Biochemist: The target is a DUF6985 domain-containing protein from Rhodobacterales: MNKTDALKVLMTAQKGFINKTVDEVGVPFLTGVSLPIRFFAEEIDLDLAADAIARFSRTSPSSRNLIQDHLFRAAQQSFEDCSCDFDSPQDQLDWESESTGRFNAAKVPTTSSEIWSLVKFNAIHIAPGGSAMHGQYVLKVSGECAWDGEHGVAVTFAGDGRLVGVGEA

The starting binder is a nanobody, numbered sequentially along its chain: QVKLQESGGGLVQPGGSLRLSCASSVPISDINTMGWYRQAPGKQRELVAGITMFGGTVYADSVKGRFTISRDDAKNTVFLQMNSLTTEDTAVYYCNARVREDGPRQDYWGQGTQVTVSS

Predicted structure:
């Protein structure tokens, strides 16, 4: 999408504790998925945010392979740590503990491409990136994952479209 | 706003079976976790079974092997199949949905359905 289209998306925002757009933006590393934008109104200039969103929308889908690998390693590490606790059945009885931590996985991925069935992204959060981003905005594609129900998952981009990181939401 | 509607409760003899249903007003594919809790008179509400959007399940030890939680995304419904019921299973059963939003995680509860196991 171009800057004008990104600005139109931002103008659909409904006010709340955090603003959320009605219109959505396509996420290049996700096949056929579009997500709403979320932001605090006081933190962003809409014109500058539209530029960052437009650049994000035009990023190469090739970042998908790097994201896939990071997600797969994170999932494997989480499942490996869980296997160390197999002899602790009391942790499985506490739904609140399981809801704030990890469930026992119904699936353990055996190939890195399987990771995409274990995540579900919900929104793109745009915010100032601070000094580490030299005043650029960051775009955080966030959602849920099977291995960390408490924190979820996020993929972070700089306002110039560069992949910055993959981690907790 | 998630609204949950339970059904399938009732009176059953020991050793019998019931199937509880929880219909959601929103797609259950968008709900992080759903579960069944129960509360007997004078007791605290306790977890019975839970299921995640990715198919992970958890059961209380007291119901393992007898109860099965499942989901049907097309019907927007979560089920609890309860077999080999005993009088200790008598309680009000509540459906719960947990949804991650920006900010605190939100819990939504159904109105509850009574299960009575009595000879």
């Amino acid at each position: 999408m171009n800057k004008t289209d990104a600005l139109k998306v931002l103008m659909t925002a409904q006010k709340g504790f955090i603003n959320k757009t009605v219109d959505e933006v396509g996420v290049p590393f996700l096949t056929g998925v579009s997500l709403p934008i979320r932001f605090f109104a006081e933190e962003i200039d809409l014109d500058l945010a539209a530029d960052a969103i437009a650049r994000f929308s035009r990023t190469s889908p090739s970042s998908r392979n790097l994201i896939q690998d990071h997600l797969f390693r994170a999932a494997q590490q989480s499942f490996e740590d869980c296997s160390c606790d197999f002899d602790s059945p009391q942790d499985q009885l506490d739904w609140e503990s399981e809801s704030t931590g990890r469930f026992n996985a119904a699936k353990v991925p055996t190939t890195s491409s399987e990771i995409w069935s274990l995540v579900k992204f919900n929104a793109i959060h745009i915010a100032p990136g601070g000094s580490a981003m030299h005043g650029q905005y960051v775009l955080k594609v966030s959602g849920e994952c099977a291995w960390d129900g408490e924190h979820g998952v996020a993929v972070t981009f700089a306002g110039d479209g560069r992949l910055v990181g993959v981690g907790e939401a | 706003q998630v609204k949950l509607q339970e059904s399938g409760g009732g009176l059953v003899q020991p050793g019998g079976s019931l199937r509880l249903s929880c219909a959601s007003s929103v797609p259950i594919s968008d709900i992080n976790t759903m579960g069944w809790y129960r509360q007997a008179p004078g007791k605290q509400r306790e977890l019975v079974a839970g299921i995640t959007m990715f198919g992970g399940t958890v059961y209380a030890d007291s119901v393992k092997g007898r109860f099965t939680i499942s989901r049907d995304d097309a019907k927007n419904t979560v089920f609890l199949q309860m077999n080999s019921l005993t009088t200790e299973d008598t309680a009000v059963y509540y459906c719960n949905a947990r949804v991650r939003e920006d900010g605190p995680r939100q819990d939504y509860w159904g109105q509850g359905t009574q299960v009575t196991v009595s000879s």

How does it sit?

Structural biologist: Every structure and binding change here comes from prediction, not from experiment. In CDR1, D30 forms a salt bridge with target K120, and N32 hydrogen-bonds to target E144. CDR2 lays M53 and F54 against the strands carrying those residues. In CDR3, R100 pairs with target E144 and D102 with target R38. This is our first template, the design that mutants are built on and compared with.

Biochemist: In CDR2, M53 rests against target K120 and E144, and V58 against target Q92 and F103. Does M53K with V58I make a better binder?

Structural biologist: No, a worse one is predicted, with no reliable pose. A lysine beside target K120 may be repelled, but the substitutions are not separated here.

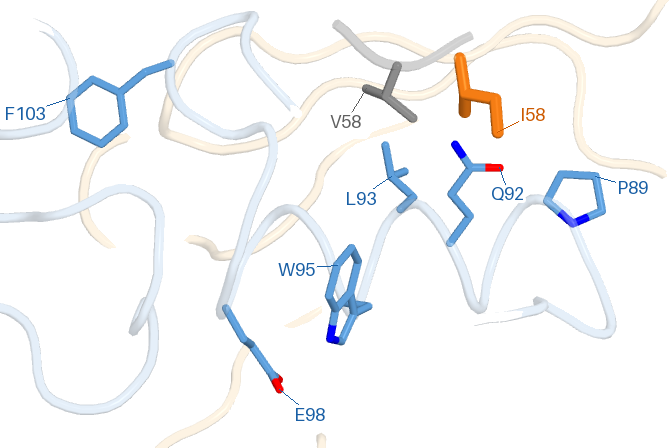
V58I near target Q92, W95 and F103, with the old side chain gray, the new one orange and target residues blue. Throughout, dashed lines are the polar contacts of just the one model drawn; the description keeps to bonds found in a majority of the models.

Biochemist: Binder S29 grazes target K120, while D30 pairs with it. Is binding worse or better with S29D and D30N?

Structural biologist: Better, in the prediction, and this becomes the template. The pose shifts, D29 makes a salt bridge and a backbone hydrogen bond to K120, and N30 hydrogen-bonds to it too. The negative charge may be better placed at 29.

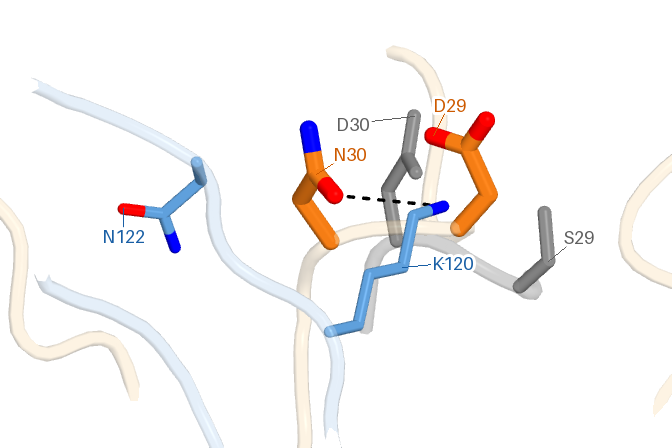
S29D and D30N beside target K120 and N122.

Biochemist: Binder F54 lies against target L118, V119 and E144 through A146, while E101 has no lasting contact. Suppose F54L and E101D were present. Would the binder be poorer?

Structural biologist: Yes, far poorer by prediction, and it cannot be placed reliably. Leucine may cover that patch less well than a flat ring, though E101D could contribute.

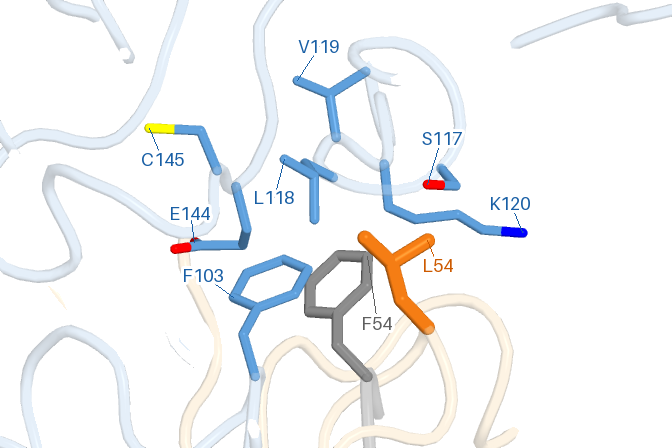
F54L among target L118, V119, E144 and C145.

Biochemist: Binder N30 hydrogen-bonds to target K120, and T33 has no steady partner. Does the N30T, T33S mutant outperform the template?

Structural biologist: No, it is predicted to underperform badly, with no dependable pose. Threonine may not reach K120, or T33 may help shape CDR1.

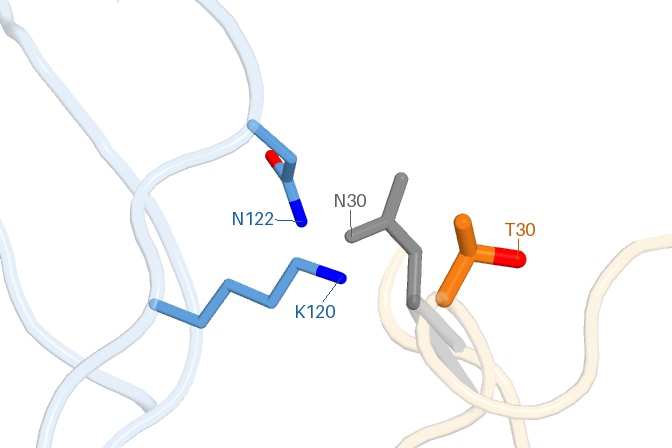
N30T near target K120 and N122, overlaid on the template's pose.

Biochemist: Back to the ring lying on target L118 and V119. What is F54R likely to do to binding?

Structural biologist: Likely diminish it greatly, and no convincing pose emerges. This substitution stands alone, suggesting that the largely nonpolar patch favors a ring over a charged chain.

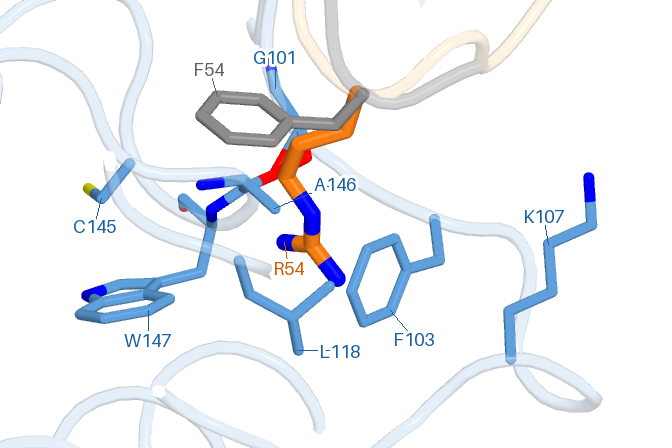
F54R near target F103, L118 and A146, overlaid on the template's pose.

Biochemist: Do N30S and T33A, replacing the K120 hydrogen-bond partner and the unengaged threonine, make a better binder?

Structural biologist: No, a much worse one in the model, without a trustworthy pose. Serine may also fall short of K120, but the two positions again change together.

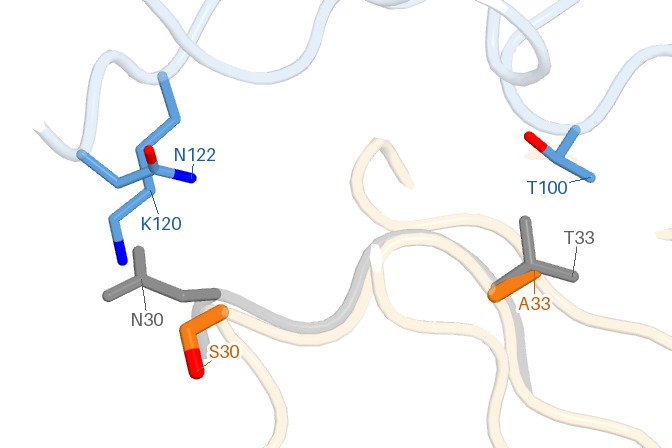
N30S and T33A with target T100, K120 and N122, overlaid on the template's pose.

Biochemist: Binder G55 skims target K107, and D102 forms a salt bridge with target R38. Is binding worse or better with G55E and D102I?

Structural biologist: Better, as computed, so both carry forward. I102 nestles against target I18, R38, F40 and H125, while E55 only skims K107. Binder R98 also gains a salt bridge with target E96. Nonpolar contact may repay the lost charge pair at 102, though neither substitution can claim sole credit.

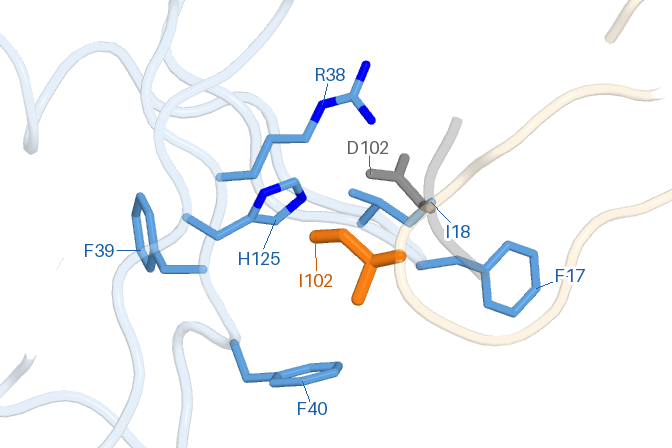
D102I among target I18, R38, F40 and H125.

Biochemist: Binder N32 hydrogen-bonds to target E144, and E101 brushes target R38. With N32I and E101R, would the binder be poorer?

Structural biologist: Yes, the prediction is far poorer, and the pose is uncertain. Isoleucine's side chain cannot donate that hydrogen bond, and arginine could repel R38. Either might be responsible.

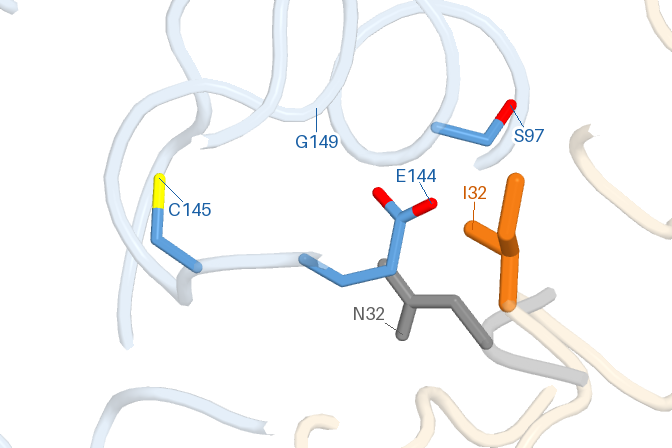
N32I near target E144, C145 and G149.

Biochemist: Binder D29 pairs with target K120, and I102 sits against target I18 and F40. Does reverting both, D29S and I102D, outperform the template?

Structural biologist: No, it underperforms in the prediction. S29 keeps the backbone hydrogen bond but not the salt bridge, and N30 loses its bond to K120. D102 regains the R38 salt bridge but leaves F40 and H125. That trade seems unfavorable, though I cannot apportion the cost.

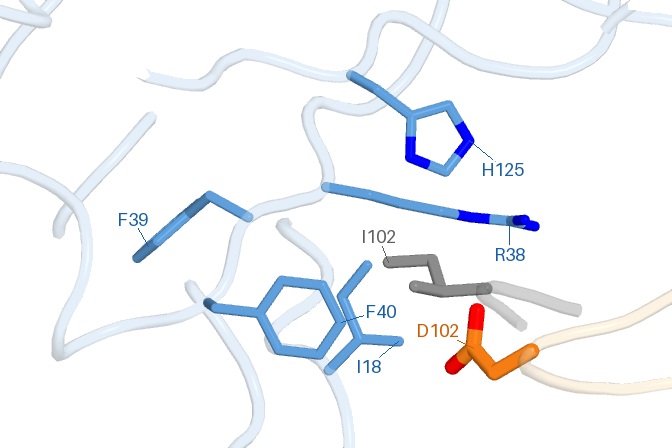
I102D among target I18, R38, F40 and H125.

Biochemist: Binder N30 touches target K120 and N122, and G50 in CDR2 grazes target W95. What are N30D and G50R likely to do?

Structural biologist: Likely diminish binding sharply, leaving no credible pose. The starting design accommodates D30, so I suspect arginine's bulk, although adjacent aspartates at 29 and 30 could also matter.

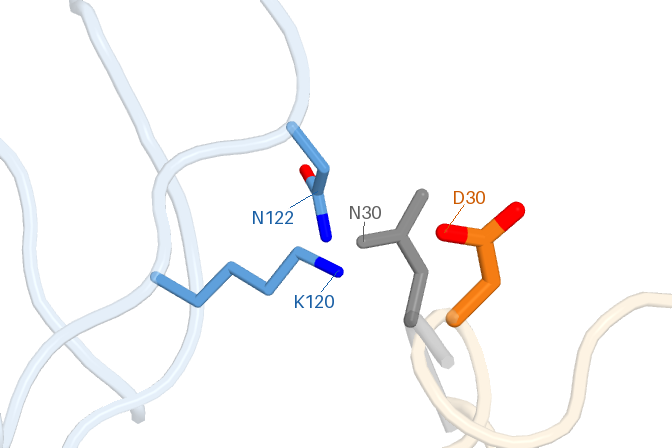
N30D near target K120 and N122, overlaid on the template's pose.

Biochemist: Does D29T alone, replacing the salt-bridge partner of target K120, make a better binder?

Structural biologist: No, a far worse one is predicted, with no settled pose. Lost charge is probably only part of it, since designs with serine here still dock. Threonine's branched side chain may fit the loop poorly.

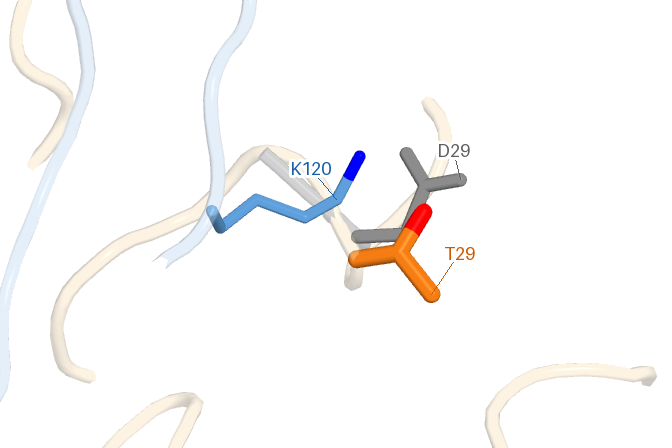
D29T beside target K120.

Biochemist: Binder N32 bonds to target E144, while G35 makes no regular contact. Is binding worse or better with N32F and G35D?

Structural biologist: Much worse, by prediction, and the placement is unreliable. A ring may crowd E144, while aspartate at 35 could disturb the nanobody's own fold.

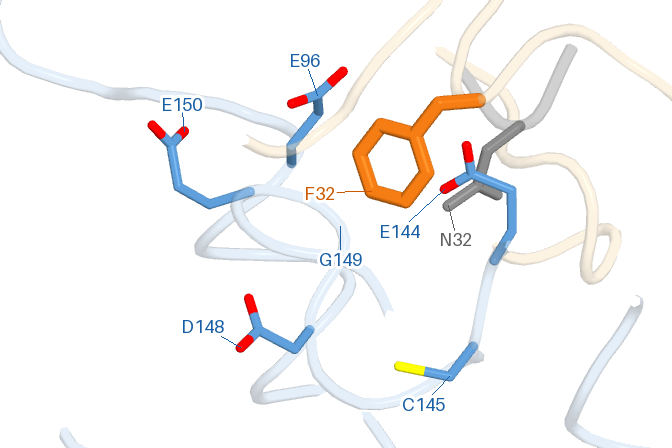
N32F near target E96, E144 and G149, overlaid on the template's pose.

Biochemist: Suppose N30Q lengthened the amide that meets target K120 and N122. Would the binder be poorer?

Structural biologist: Yes, poorer in the model. Q30 loses the K120 hydrogen bond and only brushes N122, and binder R105 loses contact with target E150. The chemistry is similar, so length probably matters.

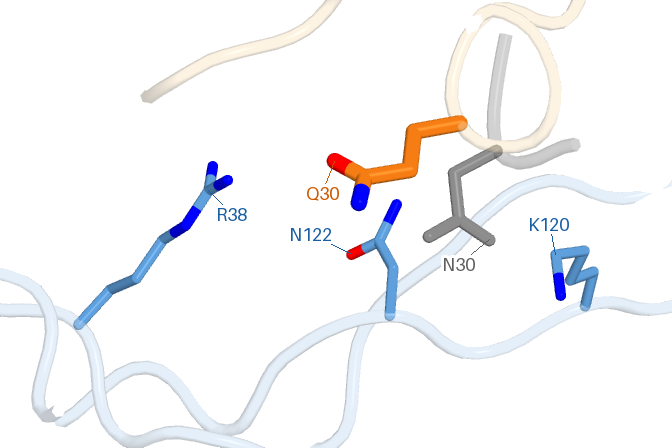
N30Q near target R38, K120 and N122.

Biochemist: Binder G50 is just within reach of target W95. Does G50L outperform the template?

Structural biologist: No, it is predicted to fall far behind, with no clear pose. Arginine here also fares badly in its double mutant, so there may be little room for a large side chain.

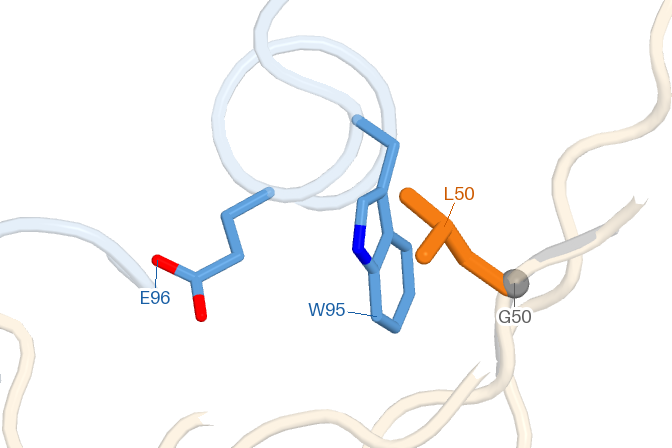
G50L near target W95 and E96, overlaid on the template's pose.

Biochemist: Binder V58 leans on target W95, and R98 in CDR3 pairs with target E96. What are V58K and R98I likely to do?

Structural biologist: Likely weaken binding severely, and the pose is in doubt. The mutant puts a charge at a nonpolar contact and removes one facing E96, and either could hurt.

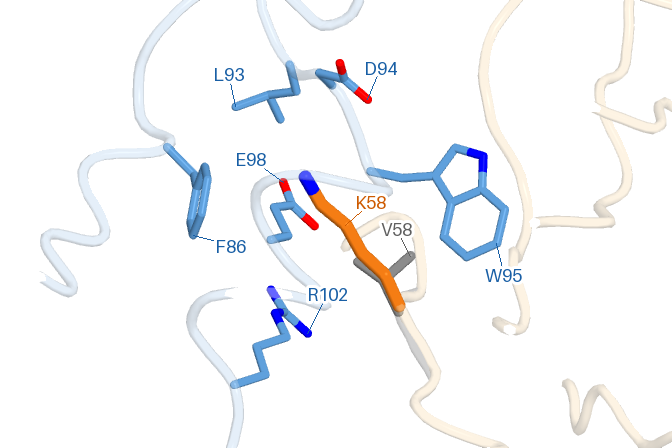
V58K near target L93, W95 and E98, overlaid on the template's pose.

Biochemist: R98K changes that partner of target E96 but keeps its charge. Does it make a better binder?

Structural biologist: Yes, the prediction says it does, and it becomes the template. Yet K98 holds no steady contact, and binder R100 and R105 lose interactions with target H151 and E150. The contacts do not explain the gain, but the E96 salt bridge appears dispensable.

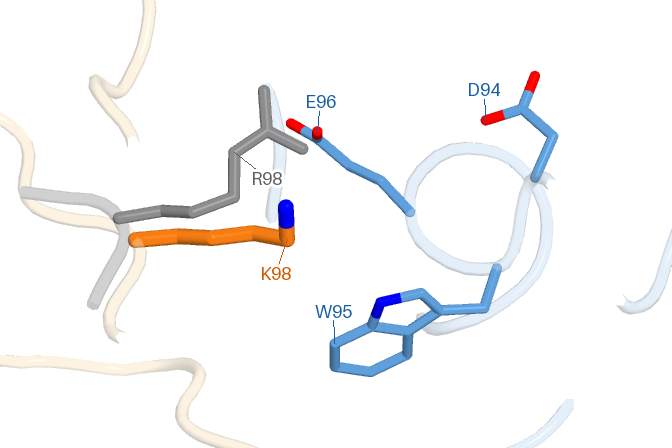
R98K near target D94, W95 and E96.

Biochemist: Binder V58 now rests on target F103. Is binding worse or better with V58I alone?

Structural biologist: Neither; it is predicted to be about unchanged, so valine stays. I58 touches both W95 and F103, and binder R105 regains target E150, without evident benefit. This points toward M53K as the liability in the first mutant, although the template differs.

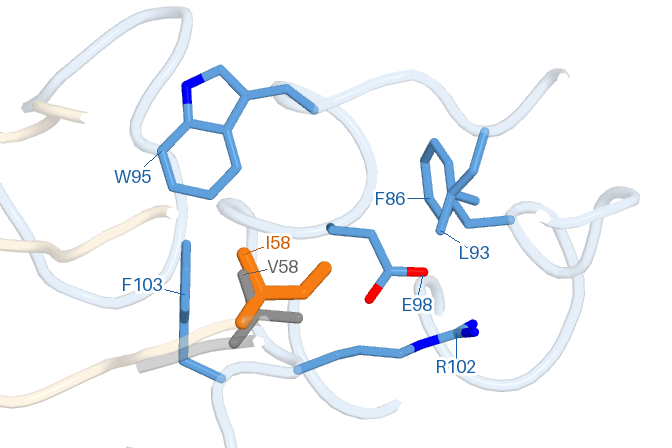
V58I near target W95 and F103.

Biochemist: Which design comes out best overall?

Structural biologist: The one carrying S29D, D30N, G55E, R98K and D102I: QVKLQESGGGLVQPGGSLRLSCASSVPIDNINTMGWYRQAPGKQRELVAGITMFEGTVYADSVKGRFTISRDDAKNTVFLQMNSLTTEDTAVYYCNAKVREIGPRQDYWGQGTQVTVSS

It is predicted to bind far better than the start, with moderate confidence in the interface. In this model, binder E55 forms a salt bridge with target K107, and I102 keeps its contact with target I18.

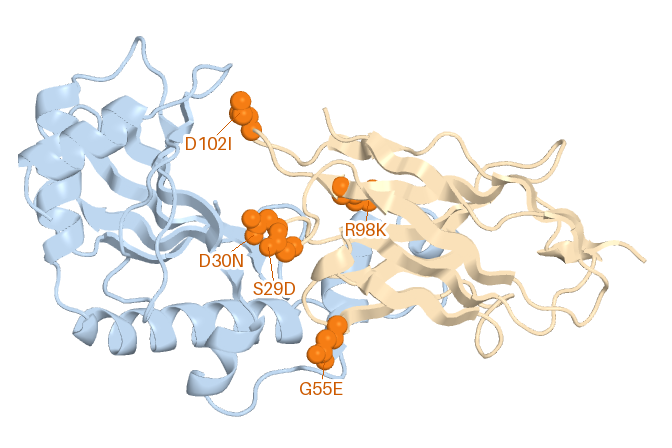
The final complex, target pale blue and binder pale orange, with side chains that differ from the start as orange spheres.

Biochemist: So what does this target want from a binder?

Structural biologist: The predictions favor aspartate at 29 and asparagine at 30 around target K120, and phenylalanine at 54 on the L118 and V119 patch. Target E144 is met by N32, M53 and R100, while R100 and R105 bond to the backbone at target G149, though neither arginine is varied here. Valine or isoleucine suits 58, and lysine is preferred to arginine at 98. Isoleucine at 102 and glutamate at 55 are favored as a pair.

They disfavor threonine at 29, glutamine at 30, bulk at 50 and arginine at 54. On weaker evidence from double mutants, they also argue against large nonpolar residues at 32 and lysine at 53 or 58.